Student: The target is a branched-chain amino acid aminotransferase from a Bacteroidota bacterium: MENIDWKNLPFGYLKTDWNIRCYFRNGKWGELETSSSEYVNIHIAATGLHYGQEAFEGMKAFRGKDGKVRVFRWNENAERFRRSAAGIRMAEVPEEIFKEAVWKAIGMNERFIPPYGSDAALYVRPVMFGTGAEVGVKPAKEYLFIVFVTPVGRHI

The starting minibinder is: MTLEDFLQIARINRQAILNVFRDMRRDDRIQEAFNESDDPEGFDPDDVEEEDEEEADRNDPALQQALRDHEELMARFLRNFLAFQ

The two are predicted to dock like this:
């Protein structure tokens, strides 16, 4: 494991230990799954690949001087994520699934949470895309929801 | 998928890009204010000063590049969509 230089983090992707996944199949969301892989298997006809049927969000997790990790306004991101999904006719991720996935992704990557005083944070990326093999012009019937995290420096 | 459906996907995805970059800037301001606070449990992120979002967007080179890349990608998808009419 490499030592992380918290003070010189770019805003970019750095591999972390785990991401959280949840599939929508047969009209319902499944259980949360954990993965150590940076890759997905996706059908070559997936709507996310061909038509950009996807939604995403972004949040930062901060470690405070009290040692506690906080994510401000995560419920606003959850609500907006649902509105984005509805707008392009995707399945909506219920708030409880969104919340559980976000906090699990943070907790399972504890060592990547930048320390207080570093001006860095753990970036949290919820993303969902159509994975269904629907030939034609219809919205997918299957979706993959992923939450991954990566430590980042200040944006500007 | 109709042309209207495609344009809706492009519109929503563009807004998501704006939202994420605006949130990254806001989260930086929130983190700075929170770290300066003497009362972590009493801190209210709604007390953090808002930015002029349009001015800040124009001064965000990464956002501007992301929007150009999005427009180029959507134009390519549109040409492919129309070619199969």

Where do they meet?

Tutor: The binder's first helix runs from the target's I88 past F56 and K60 to F62 and F72, with loops adding contacts. All structures and outcomes here are computed predictions, not measurements.

Student: The binder's I9 rests against the target's I88. What does I9T do?

Tutor: Predicted binding is about the same. Threonine still reaches I88, so a smaller side chain seems sufficient. The starting design stays.

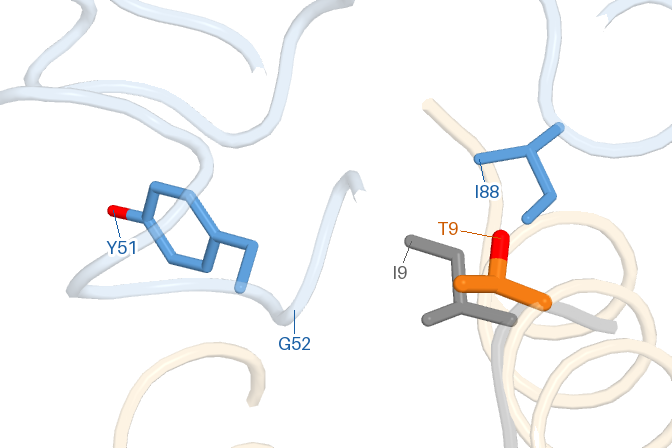
I9T near the target's Y51, G52 and I88, with old side chains gray, new ones orange and target residues blue. Throughout, dashed lines are the polar contacts of just the one model drawn; the description keeps to bonds found in a majority of the models.

Student: And N13Q+A62G? N13 hydrogen-bonds to the target's G52 backbone, while A62 grazes its H155.

Tutor: This is a better predicted binder and becomes the current lead. Q13 bonds to the backbones of both G52 and E54, and G62 has no steady contact. Glutamine's longer reach may help, though neither change appears alone.

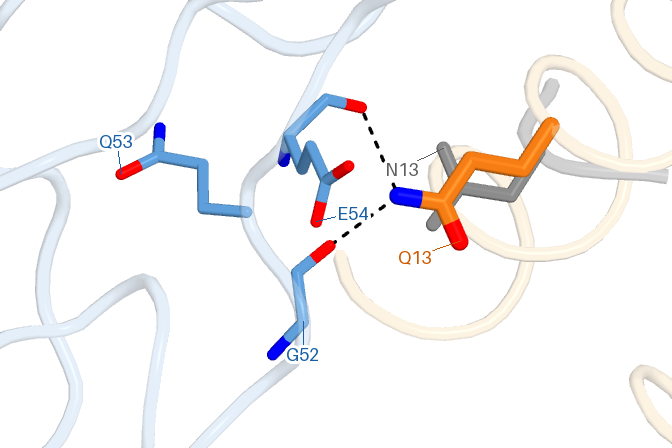
N13Q beside the target's G52, Q53 and E54.

Student: What about I30L+P40Y, where I30 touches the target's F72 and loop residue P40 its D66?

Tutor: The prediction hardly moves, so neither is kept. Leucine preserves the F72 contact, and tyrosine adds the target's K65 without evident benefit.

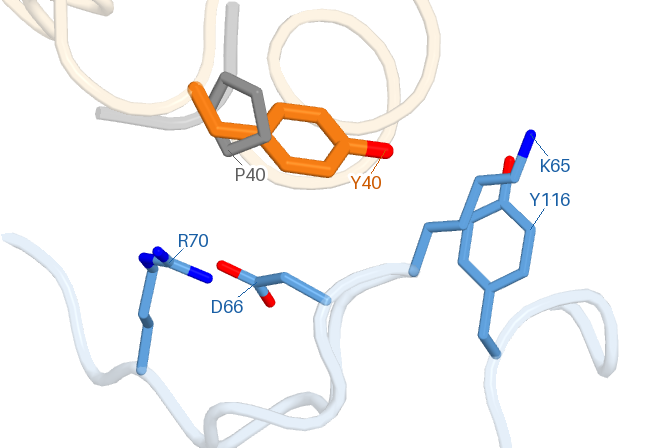
P40Y with the target's K65, D66, R70 and Y116.

Student: P45 also leans on the target's F72. How does P45M fare?

Tutor: It is level with the current lead, which stays. Methionine apparently supplies the same nonpolar contact.

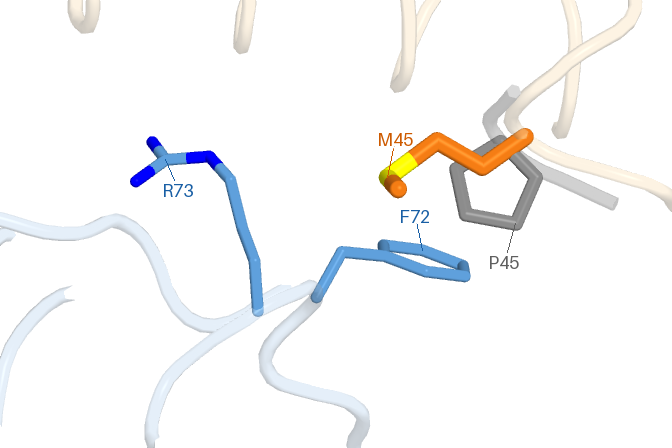
P45M near the target's F72 and R73.

Student: D27 lies against the target's K60 and forms a salt bridge with its R73. What happens with D27M?

Tutor: We get a better predicted binder, and the change is carried forward. The bridge goes, but M27 keeps the K60 contact, the binder's V20 and M24 now reach the target's G58, and M24 also meets M59. A nonpolar side chain probably suits lysine's hydrocarbon stem and lets the helix settle closer.

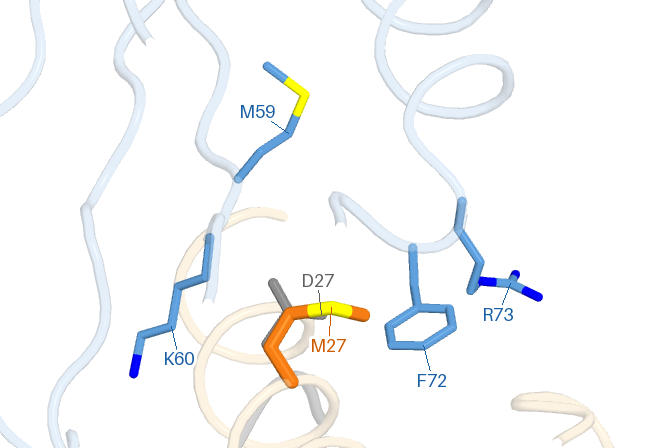
D27M among the target's M59, K60, F72 and R73.

Student: Consider I17W+N19Q+E41D+F77L. On the target, I17 touches F56, N19 touches R80, E41 pairs with K68 and R70, and F77 covers H50, Y51 and G52.

Tutor: That is a much poorer predicted binder and is dropped. W17 and D41 keep their partners, Q19 adds a hydrogen bond to R80, and L77 loses steady contact. That loss or tryptophan's bulk could matter, but the contacts don't settle it.

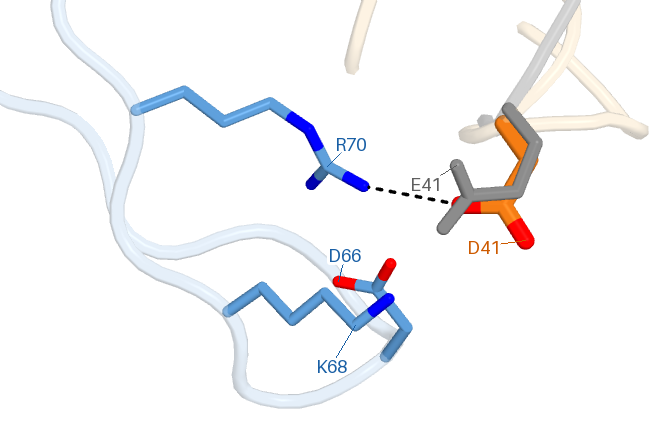
E41D with the target's D66, K68 and R70.

Student: How about Q8I+F34E+E36H+F43L? Q8 brushes the target's G87 and I88, and E36 has no steady partner. F34 sits against the target's F62, G64, R70 and F72, and F43 against F72.

Tutor: It is a far poorer predicted binder, also discarded. No reliable binding arrangement emerges, so the new contacts are unknown. Removing two rings from an aromatic patch is a plausible cause.

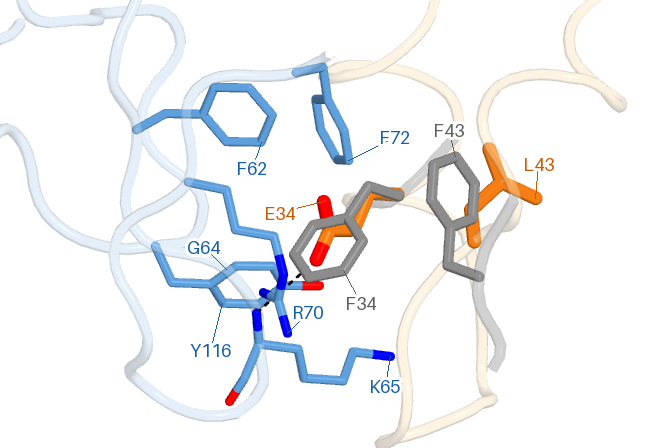
F34E and F43L near the target's F62, R70 and F72.

Student: And M27D+N35E? M27 contacts the target's K60, and N35 its Y116.

Tutor: This makes a poorer predicted binder, so the current lead stands. Both contacts persist, but D27 doesn't regain its salt bridge, and the binder's V20 loses the target's G58. That fits a preference for methionine, although E35 also brings negative charge near the target's D119.

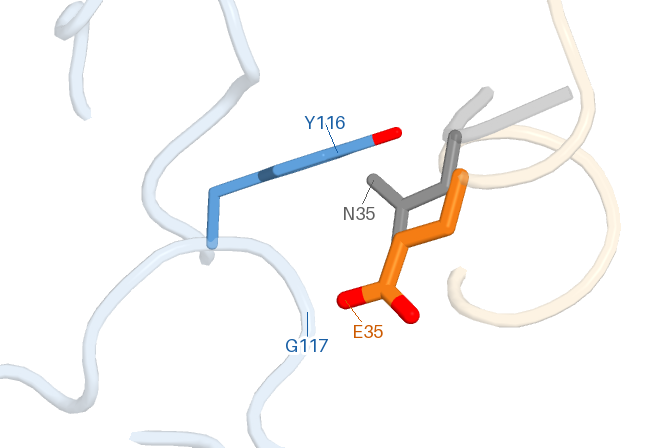
N35E beside the target's Y116 and G117.

Student: What of E32R+F34H+L73R+F77R? E32 forms a salt bridge with the target's R154, F34 occupies the aromatic patch, L73 has no steady contact, and F77 covers the target's H50 to G52.

Tutor: The variant is a better predicted binder, and all four changes enter the current lead. H34 keeps a ring against F62 and F72 and hydrogen-bonds to R70, which might help. Yet the binder's R32 now faces a like charge, its R73 has no steady partner, and its R77 only skims the target. The contacts don't readily explain the gain.

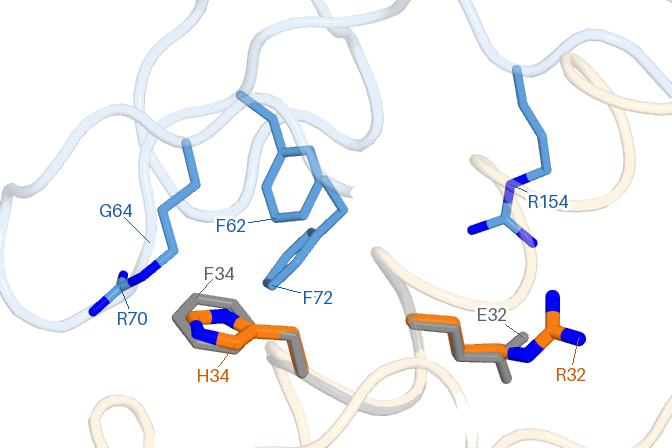
F34H and E32R with the target's F62, R70, F72 and R154.

Student: Take I9W+H34Q+D46F+D60Y. I9 touches the target's I88, H34 sits in the aromatic patch, D46 pairs with the target's R73, and D60 hydrogen-bonds to its H155.

Tutor: It is a much poorer predicted binder and isn't retained. W9 adds contacts, including the target's Q53, but Q34 barely reaches the patch. F46 replaces a salt bridge with packing, and Y60 shifts to the target's I156, while the binder's F21 and R25 also lose H155. These losses probably outweigh the additions.

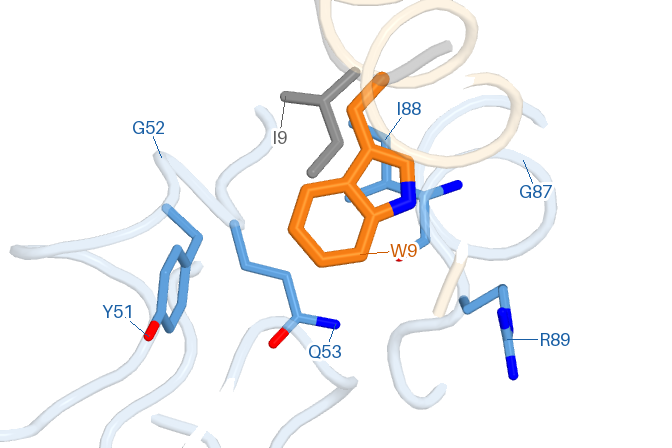
I9W near the target's Q53, G87, I88 and R89.

Student: What does I30V do to the contact with the target's F72?

Tutor: Predicted binding is essentially unchanged, and I30 stays. Valine still meets F72. The binder's H34 loses its bond to the target's R70, which suggests that bond is dispensable.

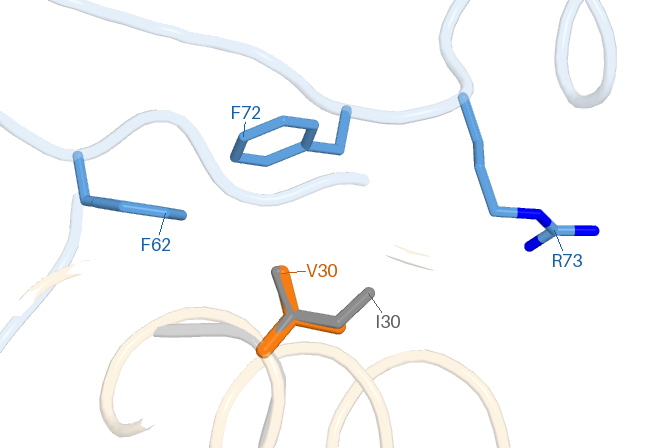
I30V with the target's F62, F72 and R73.

Student: And I12E+R26W+M27Y+S37E? On the target, I12 touches S84, G87 and I88, R26 lies against R73, M27 against K60, and S37 makes a backbone bond to K65.

Tutor: It is neither a better nor a poorer predicted binder, so nothing is adopted. E12 keeps only I88, and E37 preserves the backbone bond. W26 adds the target's F72, while Y27 adds M59 and a bond to the F72 backbone. Gains and losses may cancel.

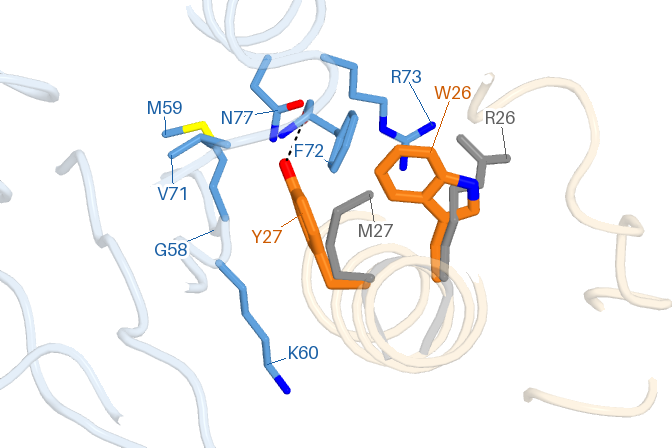
M27Y and R26W near the target's M59, K60, F72 and R73.

Student: What about D5S+A16G+R25L+P45S? D5 pairs with the target's R89, A16 touches its F56, R25 its H155 and I156, and P45 its F72.

Tutor: This is a far poorer predicted binder and is set aside. S5 loses the salt bridge, G16 scarcely touches F56, and L25 keeps only I156, though S45 reaches both F72 and the target's R73. Several anchors weaken together, and glycine may also loosen the helix.

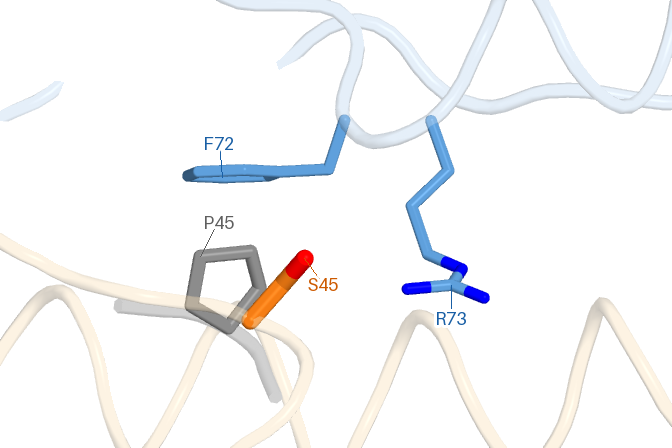
P45S beside the target's F72 and R73.

Student: How does I30V+D69E do? I30 meets the target's F72, and D69 has no steady contact.

Tutor: It ties with the current lead, which is kept. V30 holds F72 and E69 gains no partner, so little seems to change.

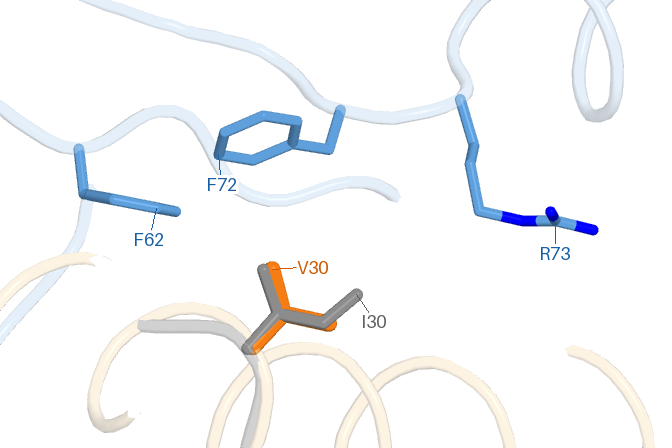
I30V near the target's F62, F72 and R73.

Student: And F6L+I30V+R77F+F81L? F6 grazes the target's Y51, I30 meets its F72, R77 skims its G48, L49 and G52, and F81 has no steady partner.

Tutor: Predicted binding is again similar, and none is kept. L6, V30 and L81 behave like their predecessors. F77 regains the target's H50, Y51 and G52, so that packing appears optional.

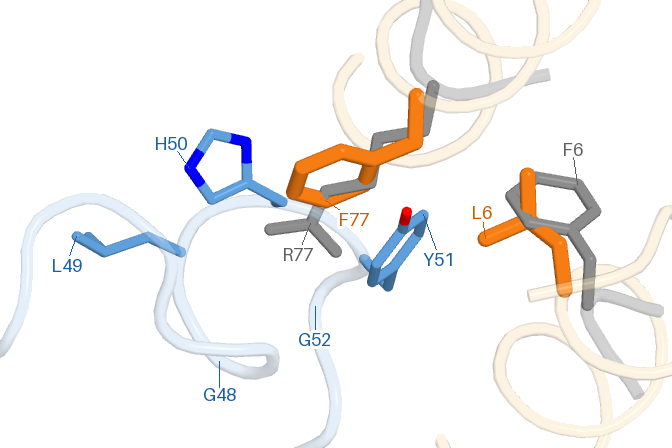
R77F and F6L along the target's G48 to G52.

Student: Which design comes out best?

Tutor: The one carrying N13Q+D27M+E32R+F34H+A62G+L73R+F77R, a far better predicted binder than the start, with a confidently modelled interface: MTLEDFLQIARIQRQAILNVFRDMRRMDRIQRAHNESDDPEGFDPDDVEEEDEEEADRNDPGLQQALRDHEERMARRLRNFLAFQ

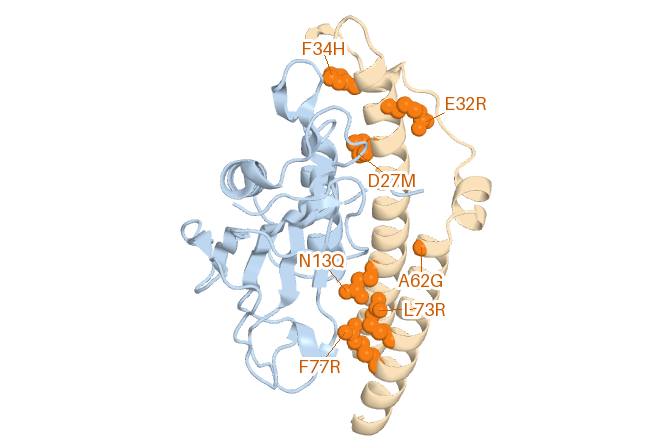
The final complex, with the target pale blue, the binder pale orange and side chains differing from the start as orange spheres.

Student: So what does this target want?

Tutor: The predictions favor a long helix laying nonpolar side chains along the target: binder positions 9 and 12 at I88, 16, 17 and 20 at F56, and 24 around G58 to K60. The clearest preference is methionine over aspartate at binder position 27, against the target's K60. Glutamine at 13, bonding to the target's backbone, also looks useful, though it is never isolated.

At the target's F62 and F72, they favor a ring at binder position 34, with isoleucine, leucine or valine at 30. They also favor keeping the binder's D5 opposite the target's R89, and its F21, R25 and D60 around H155.

Avoid glutamate or glutamine at binder position 34, glycine at 16, and removing several anchors at once, though these warnings all come from combined changes. Extra contacts from bulkier side chains do not reliably improve predicted binding.